# Mutational analysis of a nanobody against a DUF6922 protein

The target was a DUF6922 domain-containing protein from the Parcubacteria group.

Target sequence: MQKLPQIFKSILWAHDFDKCDPEKMKKTIIIQALSYGTLDHWNWIRSFYGDAEITNILSSVPMTEIRSKTRALIETIFNFNDWNYAPRGSK

Starting nanobody, numbered sequentially along the chain: QVQLVESGGGLVQPRGSLRLSCAASGFISSILAISWYRQAPGKEREMVSTISLITDRTNYSDSVKGRFTISRDNAKNTVYLHMNSLKPEDTAVYYCNAKGPDDSPWGQGTQVTVSS

Nothing was tested in an assay, and all structures and effects on binding are model predictions.

## 1. P101T

P101T, in CDR3, was predicted to weaken binding relative to the starting design, which remained the reference. The nanobody's Pro101 had rested against target Tyr36 and hydrogen-bonded through its backbone to target Arg67. The mutant could not be placed reliably, perhaps because polar threonine suited the aromatic ring less well.

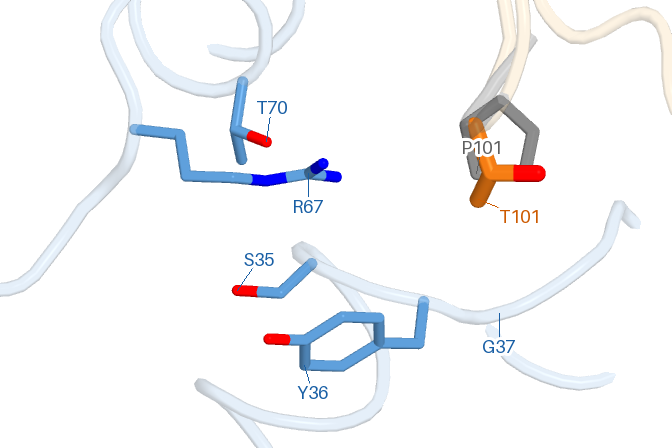
P101T near target Tyr36 and Arg67, with the old side chain in gray, the new one in orange and target residues in blue. Each close-up shows one of several predicted models, with close polar atoms joined by dashes; the text counts only contacts that most of the models share.

## 2. I54V

Predicted affinity increased with I54V in CDR2, and this mutant became the reference. Like isoleucine, valine lay against target Leu39, Trp42, Arg46 and Ile77 and kept a backbone hydrogen bond to Arg46. Elsewhere, nanobody Leu32 lost contact with target Thr38. The contacts did not explain the gain, although a shorter branched side chain may have fitted this largely hydrophobic site more comfortably.

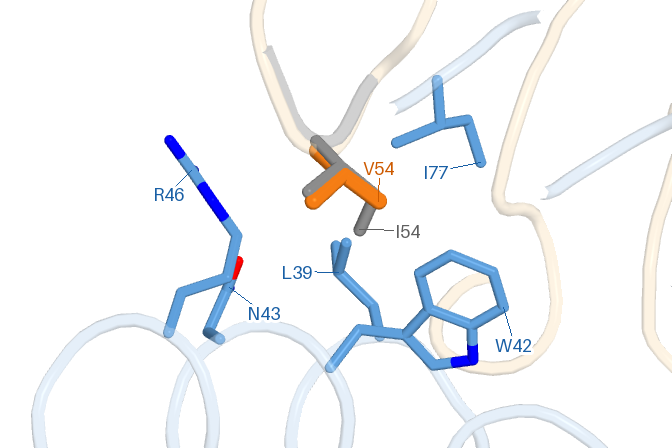
I54V among target Leu39, Trp42, Arg46 and Ile77.

## 3. P101L+D102E

P101L+D102E was predicted to be tolerated, with essentially no change in binding, and was not carried forward. Leucine extended proline's contact with target Tyr36 to Gly37 and Thr38, and its backbone bonded to Lys69 instead of Arg67. Glutamate only grazed Lys69, giving up aspartate's backbone bond to it and the salt bridge with Arg67. Nanobody Gly100 and Asp103 gained a backbone hydrogen bond and a salt bridge, respectively, to target Lys69, while nanobody Lys99 left target Leu73. Gains and losses apparently balanced.

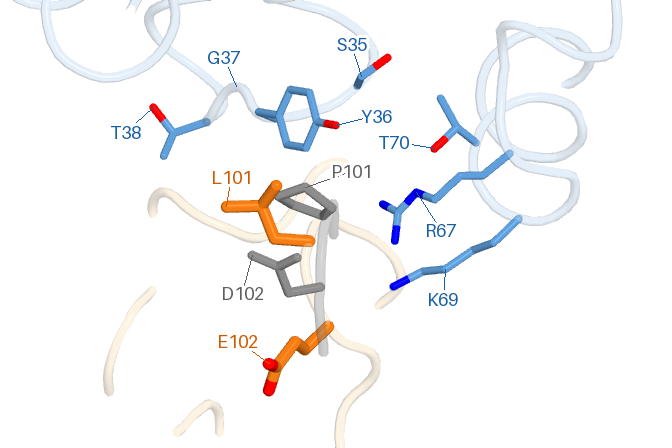
P101L+D102E beside target Tyr36, Arg67 and Lys69.

## 4. S29I+P101D

S29I+P101D was predicted to be highly damaging and was discarded. In the reference, CDR1 residue Ser29 shared a backbone hydrogen bond with target Leu39, and Pro101 lay on target Tyr36. No dependable complex emerged. A carboxylate would be a poor partner for the tyrosine ring, but the bulkier isoleucine could also have been responsible.

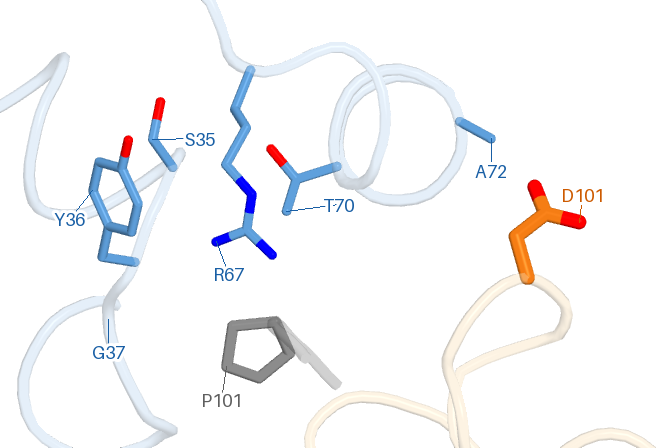
P101D near target Tyr36 and Arg67, with the mutant superimposed on the reference pose.

## 5. V54W+T55S

By the model, V54W+T55S was far less likely to bind than the reference, and its position on the target was uncertain. Tryptophan probably overfilled the site that valine had occupied beside target Trp42. Serine also lacked the methyl group of nanobody Thr55, which had touched target Ile77 and hydrogen-bonded to its backbone. The two effects could not be separated.

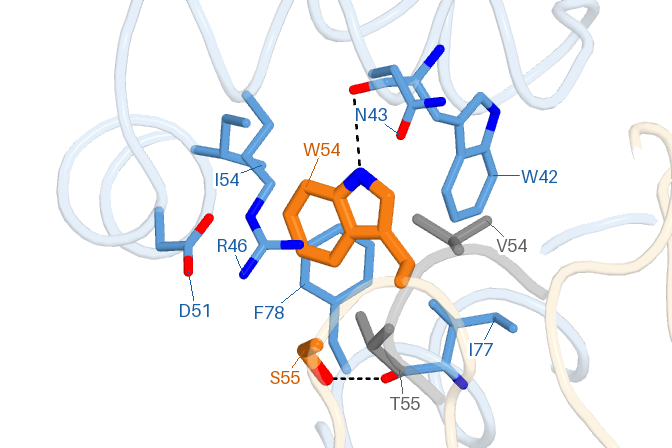
V54W+T55S near target Trp42, Arg46 and Ile77.

## 6. T50D+R57F

Predicted affinity decreased sharply with T50D+R57F, leaving the reference unchanged. In CDR2, Thr50 had only brushed target Thr76, whereas Arg57 lay against target Asn79. The mutant had no credible binding mode. Either an unpaired charge near the interface or an aromatic ring beside the polar asparagine may have been unfavorable.

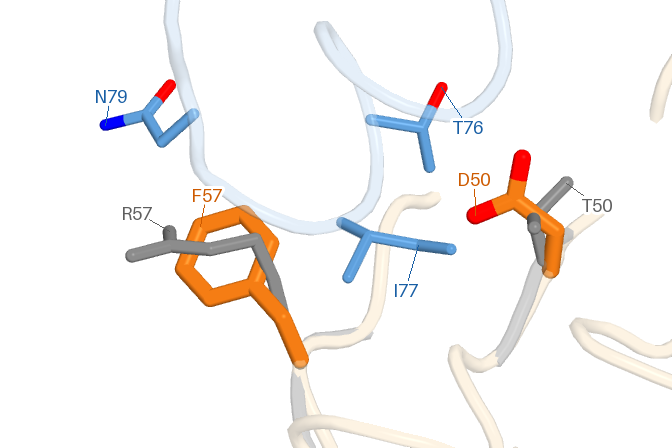
T50D+R57F near target Thr76, Ile77 and Asn79, overlaid on the reference pose.

## 7. L32M

L32M, in CDR1, was predicted to weaken binding greatly and was rejected. Leucine had packed against target Leu39 and Trp42, but methionine gave no reliable complex. Since both are hydrophobic, the result suggested that this site depended on leucine's branched shape, which a longer, more flexible chain could not reproduce.

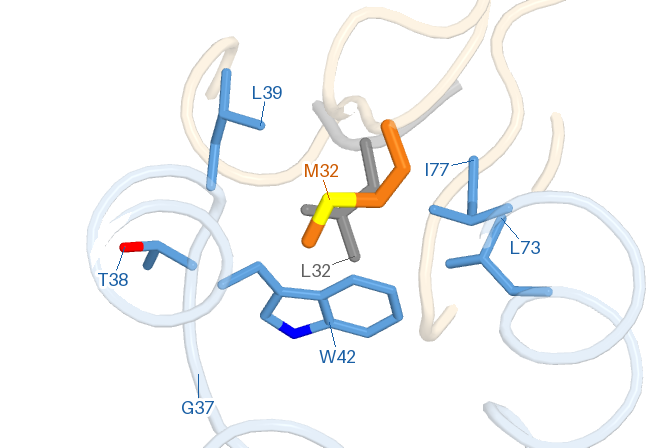
L32M beside target Leu39 and Trp42.

## 8. A33P+P101H

The model rated A33P+P101H much less likely to bind, so the reference stood. Nanobody Ala33 had made only marginal contact with target Leu73, and the mutant's placement was unresolved. Proline might have distorted the backbone next to nanobody Leu32, or the more polar histidine might have replaced Pro101 poorly against target Tyr36.

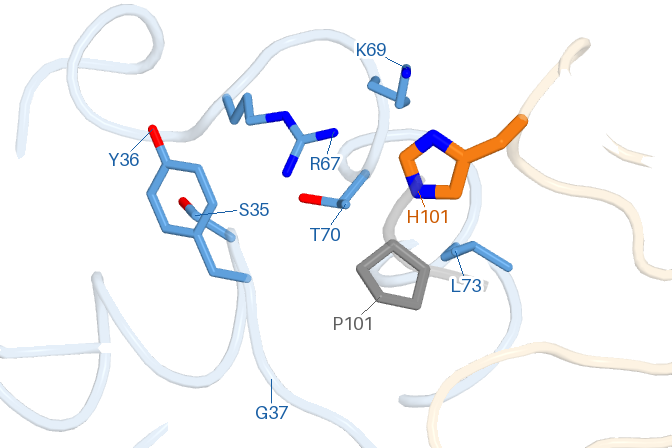
P101H near target Tyr36 and Arg67, with the mutant laid over the reference pose.

## 9. S29N+S30A

S29N+S30A was predicted to strengthen binding and became the reference, which now carried both mutations alongside I54V. Asparagine retained serine's backbone bond with target Leu39. It also packed against and hydrogen-bonded to target Thr38 and Asp40, with a further bond to the Asp40 backbone. Alanine gave up the faint contact between nanobody Ser30 and Thr38. An amide can both donate and accept hydrogen bonds, making Asn29 a plausible source of the gain, although neither mutation was examined alone.

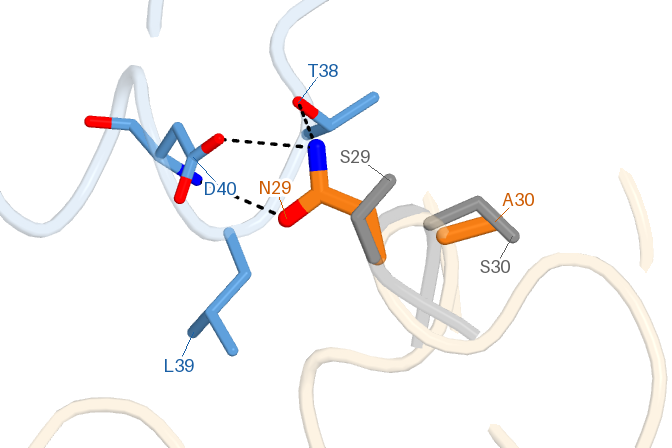
S29N+S30A beside target Thr38, Leu39 and Asp40.

## 10. T55P+K99D

T55P+K99D was predicted to be severely damaging and was dropped, with no trustworthy pose obtained. Nanobody Thr55 had contacted target Arg46 and Ile77, and proline could not donate its hydrogen bond to the Ile77 backbone. In CDR3, aspartate reversed the charge of Lys99 and shortened the chain that had lain on target Leu73. Either change could have accounted for the loss.

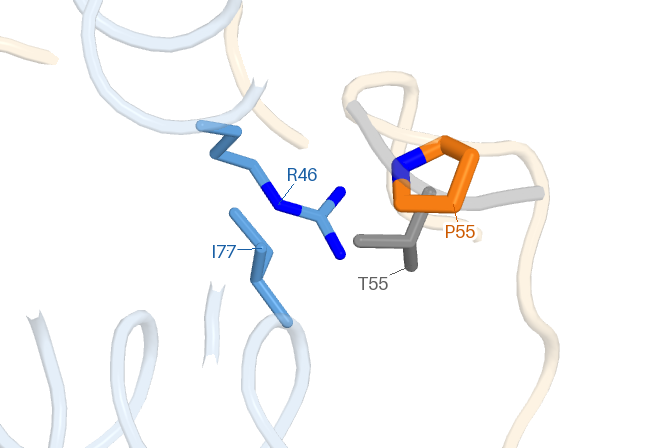
T55P near target Arg46 and Ile77.

## 11. N29S+V54L

Predicted affinity fell steeply with N29S+V54L, and the reference was retained. Restoring serine removed the amide that had engaged target Thr38 and Asp40, while leucine altered the side chain facing target Leu39, Trp42 and Ile77. The mutant could not be docked with confidence. Earlier designs had been placed successfully with Ser29, which cast suspicion on leucine, branched one carbon farther out than valine or isoleucine, without isolating its effect.

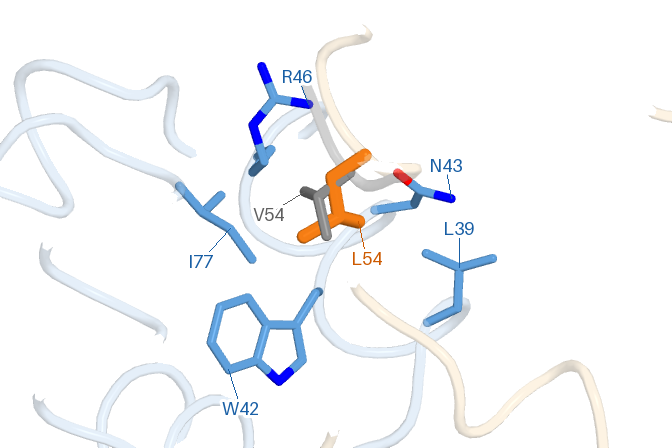
V54L among target Leu39, Trp42, Arg46 and Ile77.

## 12. I31K+G100V

I31K+G100V was far less likely to bind, by the model, and was set aside. Nanobody Ile31 and Gly100 had only skimmed target Leu39 and Leu73, respectively, so lost contacts hardly explained the absence of a well-defined complex. A new charge in CDR1, or the loss of glycine's flexibility in CDR3, may have changed the shape of a loop.

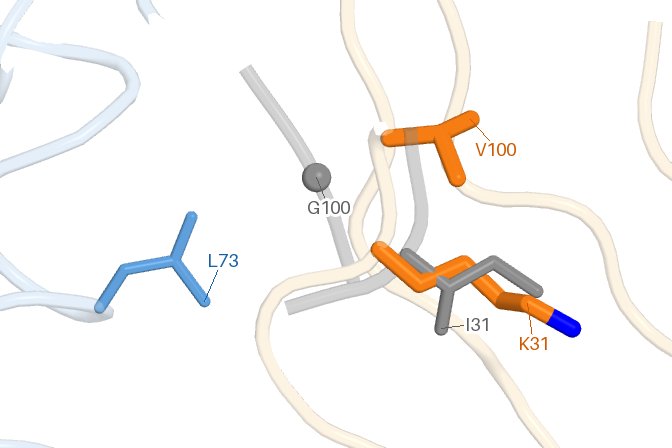
I31K+G100V superimposed on the reference pose, with target Leu73 drawn.

## 13. I31V+L32E

I31V+L32E was predicted to weaken binding drastically and was not kept. The model found no convincing arrangement for it. Valine was a conservative change at a position that scarcely reached target Leu39, whereas glutamate put a charge where nanobody Leu32 had met target Leu39 and Trp42. Burying that charge was the likelier cause, although the pairing left this unproven.

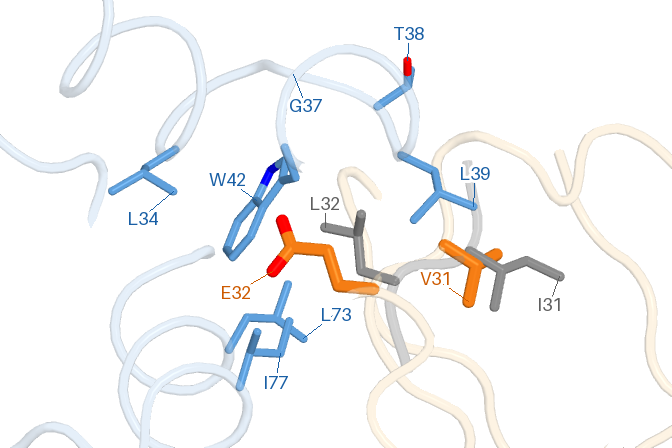
I31V+L32E near target Leu39 and Trp42, overlaid on the reference pose.

## 14. K99W

Predicted affinity decreased with K99W, so the reference kept its lysine. Tryptophan preserved the contact with target Leu73 and added Thr76. Nanobody Leu32 also reached target Leu73 and Ile77, and Val54 gained packing against target Arg46. However, both the Pro101 backbone bond and the Asp102 salt bridge to target Arg67 disappeared. The bulky ring may have shifted CDR3, costing more in polar interactions than the extra packing returned.

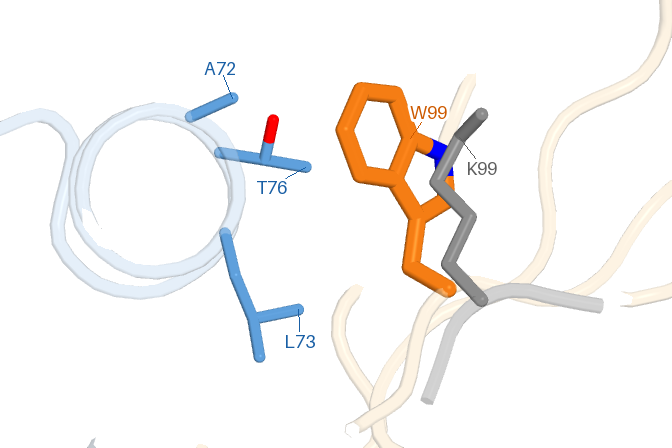
K99W beside target Ala72, Leu73 and Thr76.

## 15. V54Y

V54Y was predicted to be very damaging and was rejected. Valine had nestled against target Leu39, Trp42 and Ile77, but tyrosine yielded no reliable pose. This single mutation supported the inference from the tryptophan and leucine mutants that the site favored a compact side chain branched at the β-carbon.

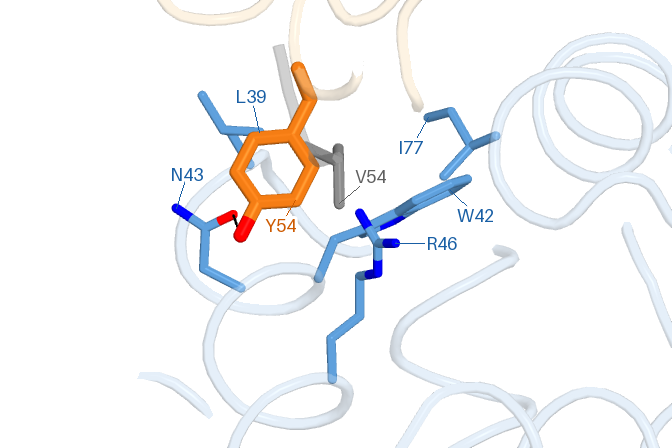
V54Y among target Leu39, Trp42, Arg46 and Ile77.

## 16. T55D+R57E

T55D+R57E made binding much less likely, according to the model, and the reference was unchanged. Two carboxylates replaced the CDR2 residues that had contacted target Arg46, Ile77 and Asn79, and the complex became indeterminate. Any attraction to Arg46 was apparently insufficient, possibly because aspartate could neither pack like threonine nor donate a side-chain hydrogen bond to Ile77. The charge reversal at nanobody position 57 may also have contributed.

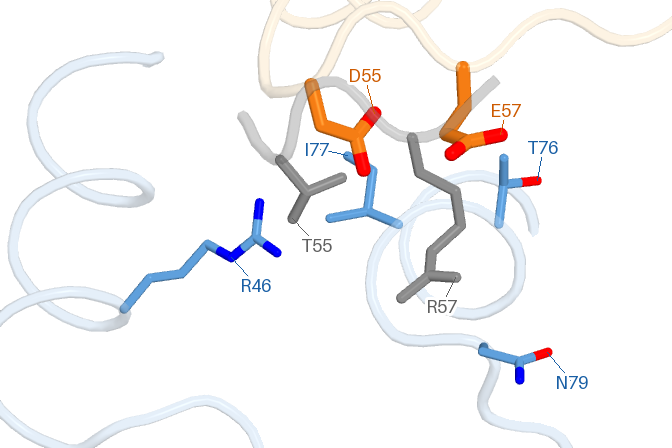
T55D+R57E near target Arg46, Ile77 and Asn79.

## 17. S52V

S52V, in CDR2, was predicted to weaken binding substantially and was not adopted. Serine had sat against target Ile77, and the valine mutant could not be positioned with any certainty. Although a hydrophobic residue might seem a natural partner for isoleucine, there may have been too little room, or the hydroxyl may have supported the loop.

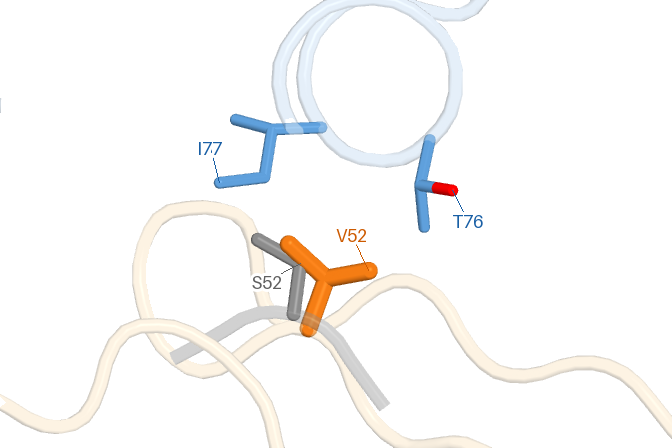
S52V beside target Thr76 and Ile77.

## 18. S104D

S104D, in CDR3, was predicted to be advantageous and became the reference. Serine had made no persistent contact with the target, whereas aspartate formed a salt bridge with target Lys69. The backbone of nanobody Gly100 also gained a hydrogen bond to that lysine. The mutation appeared to add a complementary charge while preserving the neighboring interactions with target Arg67.

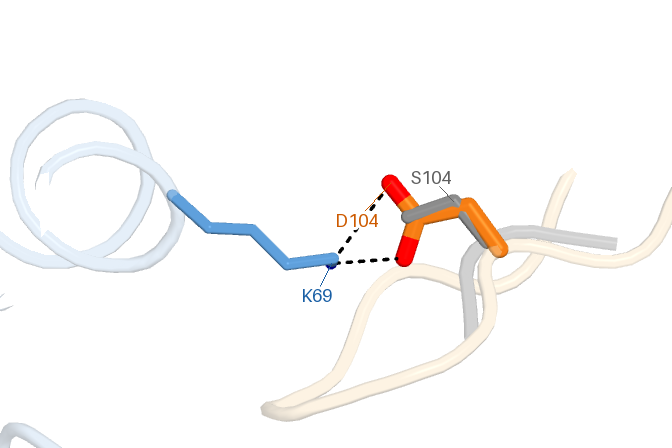
S104D beside target Lys69.

## The final design and the target's preferences

The best design combined S29N+S30A+I54V+S104D. It was predicted to bind far more strongly than the starting nanobody, and its interface was modelled with confidence.

Final sequence: QVQLVESGGGLVQPRGSLRLSCAASGFINAILAISWYRQAPGKEREMVSTISLVTDRTNYSDSVKGRFTISRDNAKNTVYLHMNSLKPEDTAVYYCNAKGPDDDPWGQGTQVTVSS

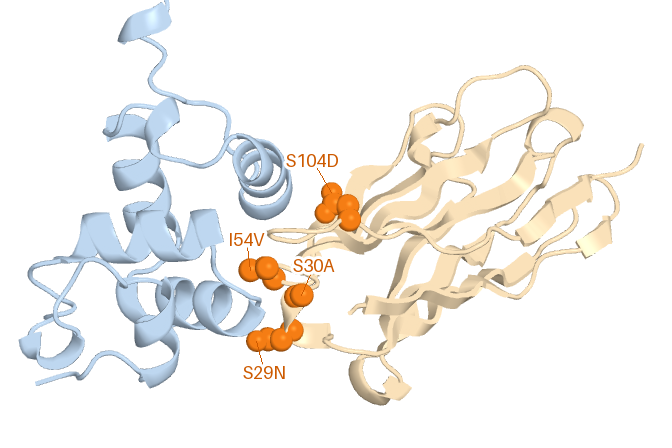
The final complex, with the target in pale blue, the nanobody in pale orange and the mutated side chains as orange spheres.

The predictions favored a closely fitted hydrophobic center, with nanobody Leu32 and Val54 against target Leu39 and Trp42. Target Ile77 was covered by the nanobody's Val54, a small Ser52 and a hydrogen-bonding Thr55. Alongside, nanobody Phe27, Arg57 and Lys99 rested on target Thr38, Asn79 and Leu73, respectively. Target Tyr36 appeared to suit a nonpolar residue at nanobody position 101, either proline or, together with D102E, leucine.

Around this center, the predictions favored matched polar groups: an amide at nanobody position 29 for target Thr38 and Asp40, and aspartates at 102 and 104 for target Arg67 and Lys69. They argued against aromatic bulk at nanobody positions 54 and 99, and against even modest substitutions such as L32M and S52V. Less certainly, since the evidence came from double mutants, they also disfavored acidic side chains facing the target's hydrophobic surface.